Scientist: The target is an exonuclease domain-containing protein: MAAVRNVDSLVDKTVNQNFDYFLVLDFEATCDNEKRLSPQEIIEFPVLKVNTKTCVVDSTFHQYVRPLFHPQLTPFCTELTGIVQEMVDNQKSFPEVLKDFNQWMELEGLLNPEIKSIFVTCGDWDLKSMLPRQCETSRLPVKSYFSRWINIKKSYADVTRTFPKGMMHMLTGLNLQHVGRHHSGIDDCRNIANIVVELTKQGYLFRENGRLT

The starting design is a 65-residue minibinder: MITEDDVKALLRQVLSPEEQGIFLEEFRKAFGDNPVSKDEFLRFANRVAIIGGQPDAFKVIDLLE

Computed backbone of the complex, before any changes:
């Protein structure tokens, strides 16, 4: 049947995605202003489950992570991210948080092969570099569902013909208001989700554009 | 000492052409045509990744470890 359909209810007809859910992810990691810490470790693990049909966040996974190799956060890291020492000191370490994340994926039906989901990140670093390195540091395999993603910067460039410097550039270019605290992982996820939703409402059909090799 | 040509060679290994341009623009703003020490470059790249909100710049640091 012709999906002409369409103009009456743009969300319902013109924005049918190839995925049932977008999993918007933006790690925060240990850092210092003078040089990169070795190893660098994830300290915030936020993921928003965005329903591609309703454009609403259906569920959130959000945990802080206790770093093991550099357990004391630098003053710079705290100033940048808003993550204070107390927020990580009493938390699970990365292996336990990853286990909780996998359980959340299962609870949310995201491990069901009939449900199509894909991660969305701002840039490639989260899943191409940070997550694999954290898994190596923790002596864990990289789970297969991390191996493919949407780099939202590339999707934005497809729509606007301009490759963005980062999240703030995309928000401005789409006339979206920044919410929360920049460099907070969960707040950055919310802003990235707003970018995803805006591109969806403009009729953009998302596709995988990042992967582990 | 790391020159702009050295930077271009590093960038080609890990960043898309568009990301290379963004990084190189920031490099030129910071250092002009002057070569920089490895330590200064790593500090610069770290700041681009963290403060600049461009964490893909960490891939450049990975090459130099």
């Amino acid at each position: 049947m012709a999906a002409v359909r369409n103009v009456d209810s743009l969300v319902d007809k013109t924005v049918n995605q190839n995925f049932d859910y977008f999993l918007v992810l933006d790690f925060e990691a240990t850092c210092d202003n003078e040089k990169r810490l070795s190893p660098q470790e994830i300290i915030e693990f936020p993921v928003l489950k965005v329903n591609t049909k309703t454009c609403v966040v259906d569920s959130t996974f959000h945990q802080y992570v206790r770093p093991l190799f550099h357990p004391q956060l630098t003053p710079f890291c705290t100033e940048l991210t808003g993550i204070v020492q107390e927020m990580v000191d009493n938390q699970k370490s990365f292996p336990e948080v990853l286990k909780d994340f996998n359980q959340w994926m299962e609870l949310e039906g995201l491990l069901n092969p009939e449900i199509k989901s894909i991660f969305v990140t701002c840039g490639d670093w989260d899943l191409k570099s940070m997550l694999p390195r954290q898994c190596e540091t923790s002596r864990l395999p990289v789970k297969s569902y991390f191996s493919r993603w949407i780099n939202i910067k590339k999707s934005y460039a497809d729509v606007t013909r301009t490759f963005p410097k980062g999240m703030m550039h995309m928000l401005t270019g789409l006339n979206l208001q920044h919410v929360g605290r920049h460099h907070s992982g969960i707040d950055d996820c919310r802003n990235i989700a707003n970018i995803v939703v805006e591109l969806t409402k403009q009729g953009y059909l998302f596709r995988e554009n990042g992967r582990l090799t | 000492m790391i020159t702009e040509d050295d930077v271009k060679a590093l960038l080609r290994q890990v960043l898309s052409p568009e990301e290379q341009g963004i990084f190189l623009e920031e490099f030129r703003k910071a250092f002009g045509d002057n070569p920089v020490s490895k330590d200064e470059f790593l500090r610069f790249a770290n700041r681009v990744a963290i403060i600049g909100g461009q964490p893909d710049a960490f891939k450049v640091i990975d090459l130099l470890e």

How does it sit?

Colleague: The structures and binding effects here are all model predictions, not experimental findings. The binder's second helix lies against target Phe163 and Lys165. Its third meets the target's Cys31 to Arg36 loop, plus Phe76 and Leu80. Its fourth covers target Trp125 and pairs charges with Asp124, Arg36 and Arg133.

Scientist: The first round changes binder Lys59 to Arg. The lysine forms a salt bridge with target Asp124, near the like-charged Lys128. Would this bind better or worse?

Colleague: Far better, by prediction, so it becomes the reference, the design we build on. Arginine rests against target Asp124, Trp125 and Lys128, and binder Asp62 gains a hydrogen bond to target Ser129. The broad guanidinium group probably fits this surface better.

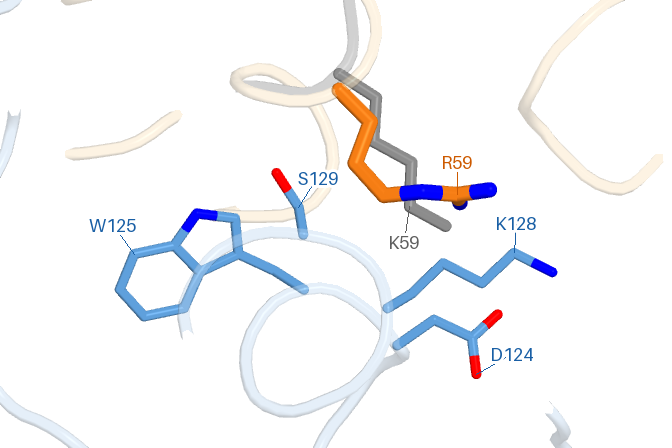
Binder Lys59 to Arg, with the old side chain gray, the new one orange, and target Asp124, Trp125, Lys128 and Ser129 blue. Here and below, any dashes link polar atoms that lie close in one sampled model; the text goes by what most predictions agree on, which may be fewer bonds.

Scientist: Binder Arg43 pairs with target Glu34. Is Arg43 to Lys a stronger binder or a weaker one?

Colleague: Neither; predicted binding is equivalent, and Arg43 stays. Lysine keeps the salt bridge, so either positive group seems to serve.

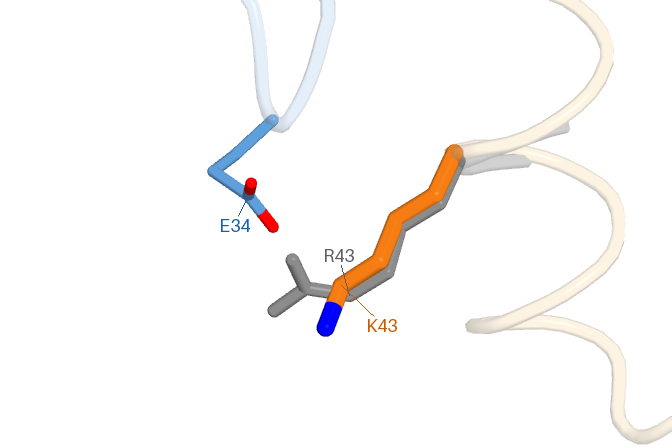
Binder Arg43 to Lys, beside target Glu34.

Scientist: Binder Pro55 sits against target Trp125. Does Pro55 to Leu leave binding intact?

Colleague: No, it impairs predicted binding. Leucine leaves Trp125 and only grazes target Lys153. The pose shifts, gaining some polar contacts but losing hydrogen bonds to the target backbone at Arg36 and Asp124. Compact, rigid proline may help seat the fourth helix.

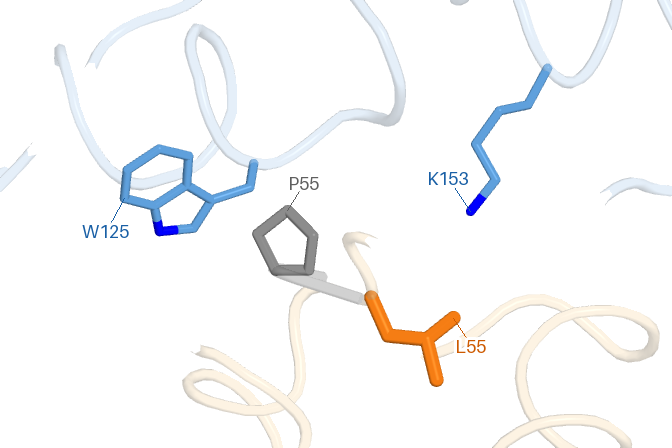
Binder Pro55 to Leu, with target Trp125 and Lys153.

Scientist: Binder Asn46 hydrogen-bonds to the backbone of target Asp32 and Arg36 and touches Lys35. Tell me if Asn46 to Thr compromises binding.

Colleague: Yes, predicted binding is severely compromised, and no reliable bound arrangement emerges. Threonine, shorter and branched, probably cannot reproduce the amide's bonds to that loop.

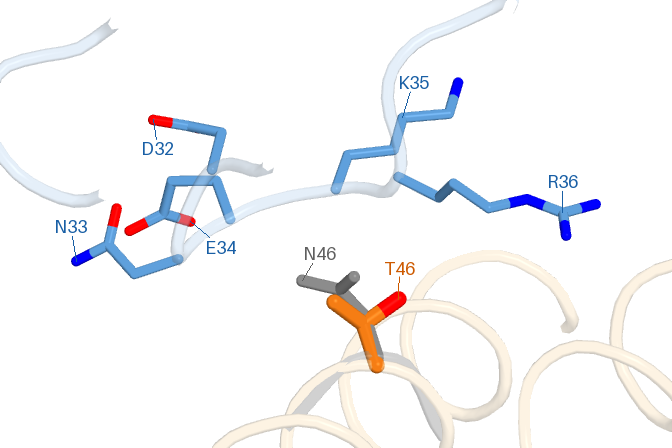
Binder Asn46 to Thr, overlaid on the earlier pose beside target Asp32 through Arg36.

Scientist: Binder Glu18 touches target Phe163, and binder Arg43 pairs with target Glu34. With Glu18 to Trp and Arg43 to His, how would the design fare?

Colleague: Likely far worse than the reference. Tryptophan still meets Phe163, while histidine touches Glu34 and bonds to its backbone without a salt bridge. Lost charge or added bulk could be responsible; this round cannot separate them.

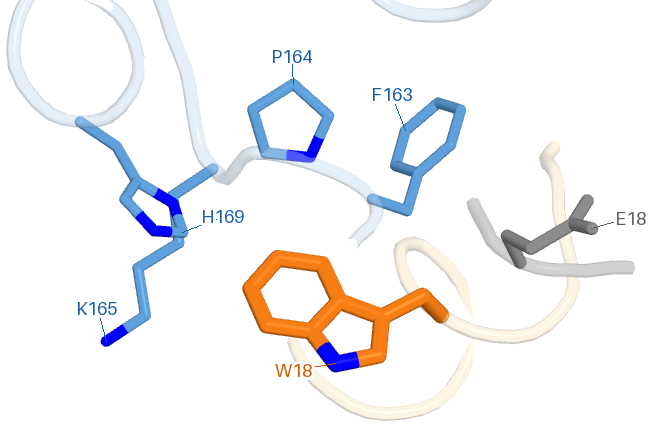
Binder Glu18 to Trp, near target Phe163, Pro164 and Lys165.

Scientist: Binder Asp56 bonds to the backbone of target Asp124 and Trp125, while binder Asp62 pairs with target Arg36 and Arg133. Would ordering Asp56 to Glu with Asp62 to Ser give me a better binder?

Colleague: No, a far worse one is predicted, with no dependable pose. Glutamate may overreach the backbone site, and serine gives up the charge that suits both arginines. Either could explain it.

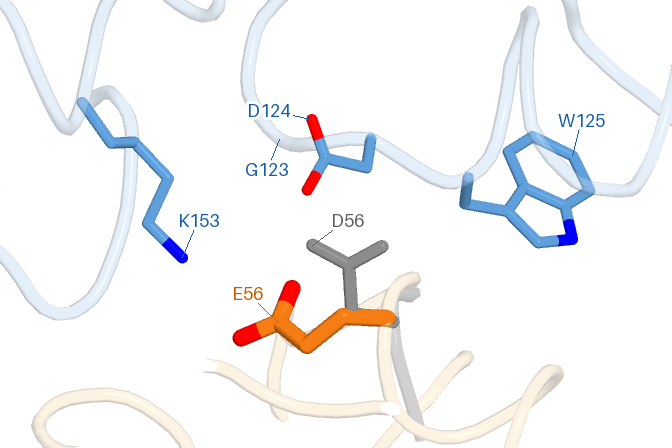
Binder Asp56 to Glu, overlaid on the earlier pose near target Gly123, Asp124 and Trp125.

Scientist: Take binder Glu18 to Gln, at target Phe163, with Asp56 to Tyr, at that same backbone site. Better or worse?

Colleague: Far worse than the reference in the prediction, which cannot place the binder with confidence. I suspect the ring crowds a site suited to a small carboxylate, but neither edit is tested alone.

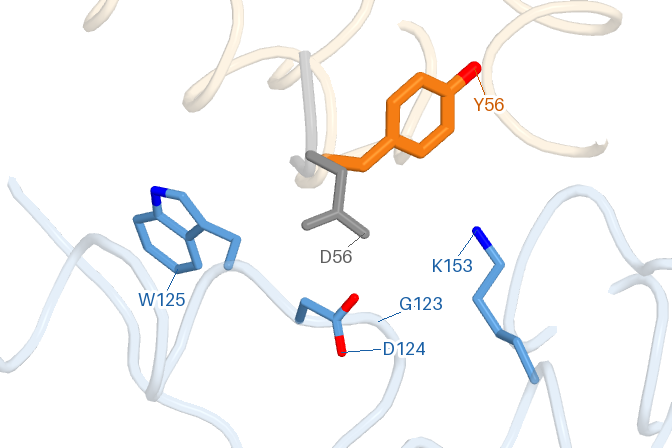
Binder Asp56 to Tyr, overlaid on the earlier pose near target Gly123, Asp124 and Trp125.

Scientist: Binder Asn46 holds the target loop's backbone, and binder Phe58 lies against target Arg36, Gln40 and Trp125. Is Asn46 to Glu with Phe58 to Leu stronger or weaker?

Colleague: Much weaker, as modelled, and its placement is uncertain. Glutamate loses the amide's hydrogen-bond donor, and leucine loses the aromatic face. The threonine round makes position 46 a suspect, without clearing position 58.

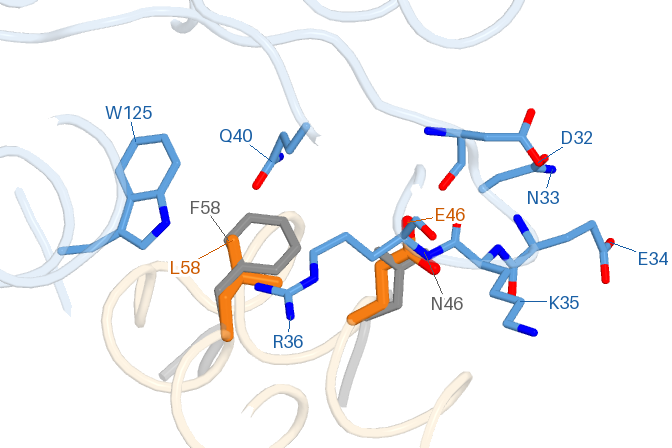
Binder Asn46 to Glu and Phe58 to Leu, overlaid on the earlier pose with target Asp32 through Arg36, Gln40 and Trp125.

Scientist: Binder Gln54, in a loop, just brushes target Lys165. Does Gln54 to Asn leave binding intact?

Colleague: Yes, and it improves predicted binding, so Asn54 joins Arg59 in the reference. It lightly touches target Lys153 and Lys165, while binder Asp56 loses contact with target Gly123. These contacts don't explain the gain.

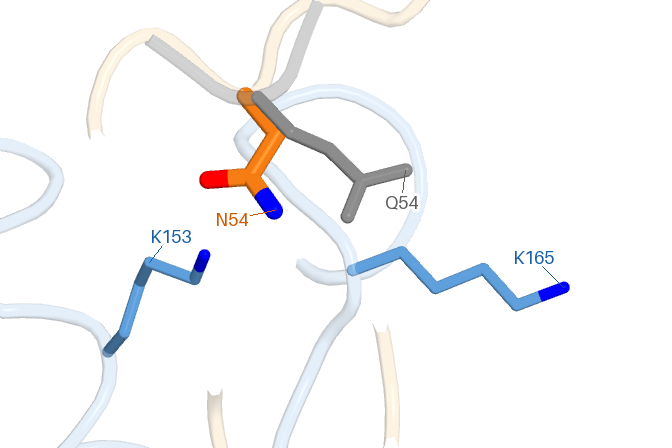
Binder Gln54 to Asn, near target Lys153 and Lys165.

Scientist: Binder Asn46 now bonds to the backbone of target Asp32 and Asn33, and binder Glu65 pairs with target Arg36. Tell me if Asn46 to Asp with Glu65 to Val compromises binding.

Colleague: Yes, heavily, according to the prediction, with no trustworthy pose. Aspartate keeps asparagine's size but cannot donate hydrogen bonds, and valine cannot form a salt bridge. Both may contribute.

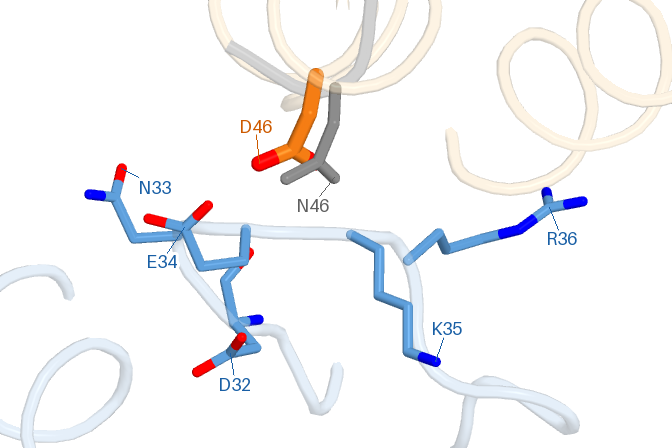
Binder Asn46 to Asp, overlaid on the earlier pose beside target Asp32 through Arg36.

Scientist: Binder Ile51 rests on target Phe76. How would Ile51 to Val fare?

Colleague: Likely on par with the reference, which keeps Ile51. Valine still reaches the ring, so one carbon seems dispensable.

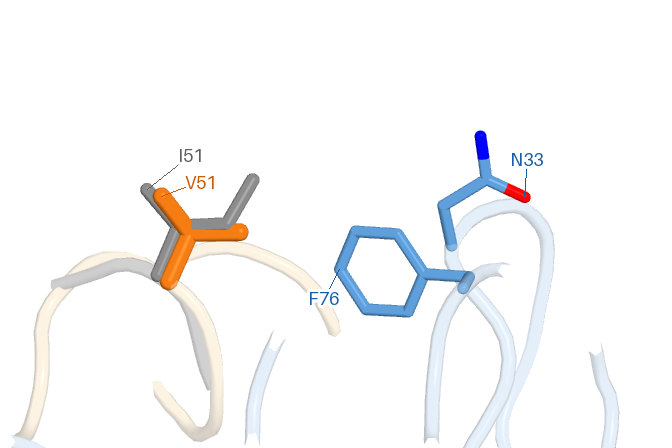
Binder Ile51 to Val, with target Asn33 and Phe76.

Scientist: Binder Ile61 leans on target Arg36. Would ordering Ile61 to Gln give me a better binder?

Colleague: No, a worse one is expected. Glutamine still touches Arg36, but binder Arg43 loses its bridge to target Glu34, and binder Phe58 its contact with target Gln40. A nonpolar side chain may better support the arginine's hydrocarbon stem.

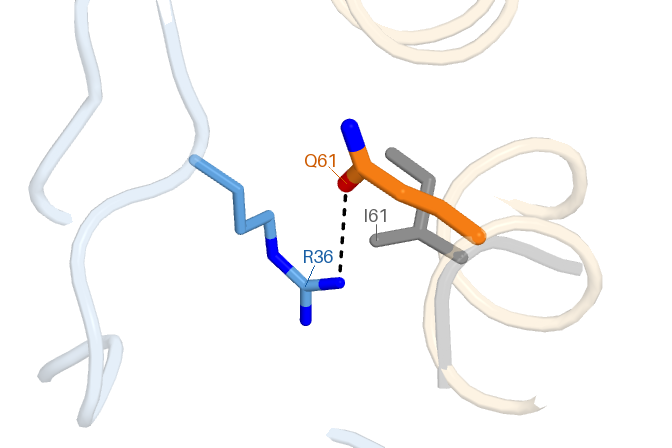
Binder Ile61 to Gln, beside target Arg36.

Scientist: Binder Pro55 and Arg59 both touch target Trp125, and the arginine also meets target Lys128 and Ser129. Would Pro55 to His with Arg59 to Lys bind better or worse?

Colleague: Far worse, by prediction. Histidine still meets Trp125, but lysine loses the arginine's packing while staying near the positive Lys128. Binder Asp62 also loses its bond to target Ser129. The first round suggests the reversal matters, though histidine may add to the cost.

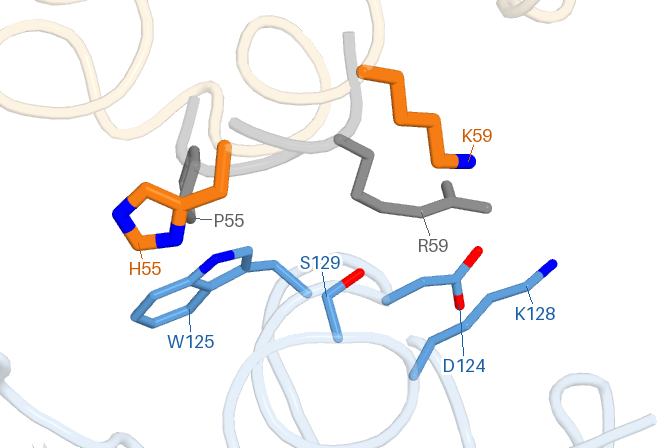
Binder Arg59 to Lys and Pro55 to His, with target Asp124, Trp125, Lys128 and Ser129.

Scientist: Back against target Arg36, is binder Ile61 to Leu stronger or weaker?

Colleague: Neither; it is modelled as equivalent, and Ile61 stays. Leucine keeps the contact, consistent with a preference for nonpolar character over exact shape.

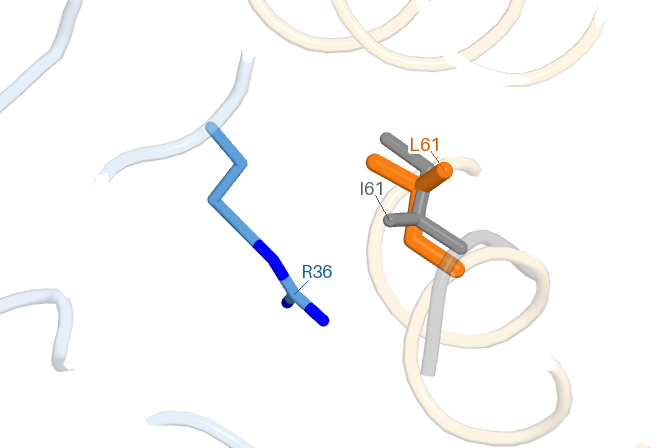
Binder Ile61 to Leu, beside target Arg36.

Scientist: Binder Ile50 nestles against target Cys31, Phe76 and Leu80. Binder Phe58 meets target Arg36, Gln40 and Trp125. Does Ile50 to Thr with Phe58 to Tyr leave binding intact?

Colleague: Yes, and predicted binding improves, so both enter the reference. Each keeps those neighbours, and tyrosine adds a hydrogen bond to Gln40, although binder Arg43 loses its salt bridge. The new bond is a plausible cause, but neither edit is isolated.

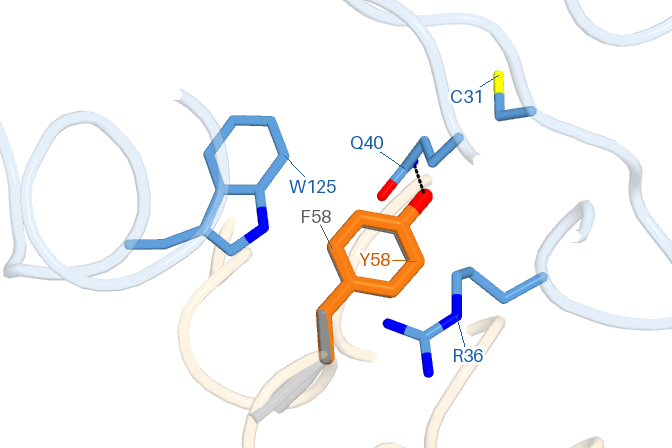
Binder Phe58 to Tyr, with target Arg36, Gln40 and Trp125.

Scientist: Binder Ile51 still rests on target Phe76. Tell me if Ile51 to Ala compromises binding.

Colleague: Yes, predicted binding falls sharply. Alanine only skims target Phe76, Leu80 and His183. Binder Thr50 loses contact with target Leu80, and binder Arg59 with target Trp125. Since valine suffices, a lone methyl group is probably too small to support this patch.

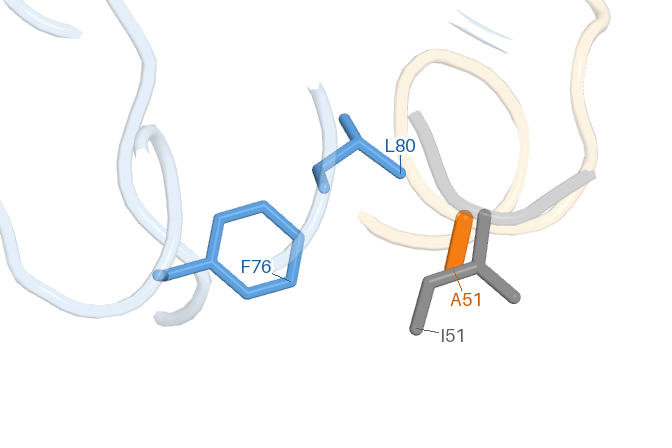
Binder Ile51 to Ala, with target Phe76 and Leu80.

Scientist: Which design comes out best overall?

Colleague: The one carrying Ile50 to Thr, Gln54 to Asn, Phe58 to Tyr and Lys59 to Arg. It is predicted to bind far better than the start, with a confidently modelled interface: MITEDDVKALLRQVLSPEEQGIFLEEFRKAFGDNPVSKDEFLRFANRVATIGGNPDAYRVIDLLE

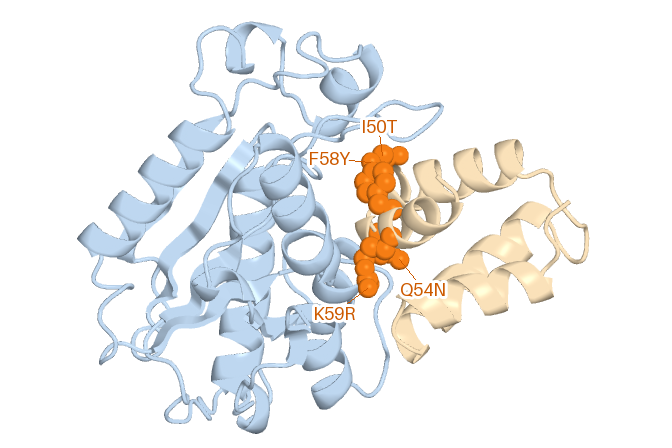
The final complex, with the target pale blue, the binder pale orange and side chains that differ from the start as orange spheres.

Scientist: What does this target want from a binder?

Colleague: The predictions favor short polar side chains that bond to its backbone: binder Asn46 at the target's Asp32 loop and, on evidence from paired edits only, Asp56 at target Asp124 and Trp125. Around that tryptophan they favor binder Pro55, Arg59 and an aromatic at 58, with Tyr58 doing best alongside Thr50. Binder Asn54 is preferred for unclear reasons.

Target Phe76 seems to need a hydrophobic partner at least valine's size at binder position 51. Target Arg36 suits isoleucine or leucine at binder position 61, with binder Asp62 and Glu65 supplying opposite charge. On the binder, the predictions argue against replacing the amide at 46, enlarging 55 or 56, returning to lysine at 59, shrinking 51 to alanine, or putting polar glutamine at 61.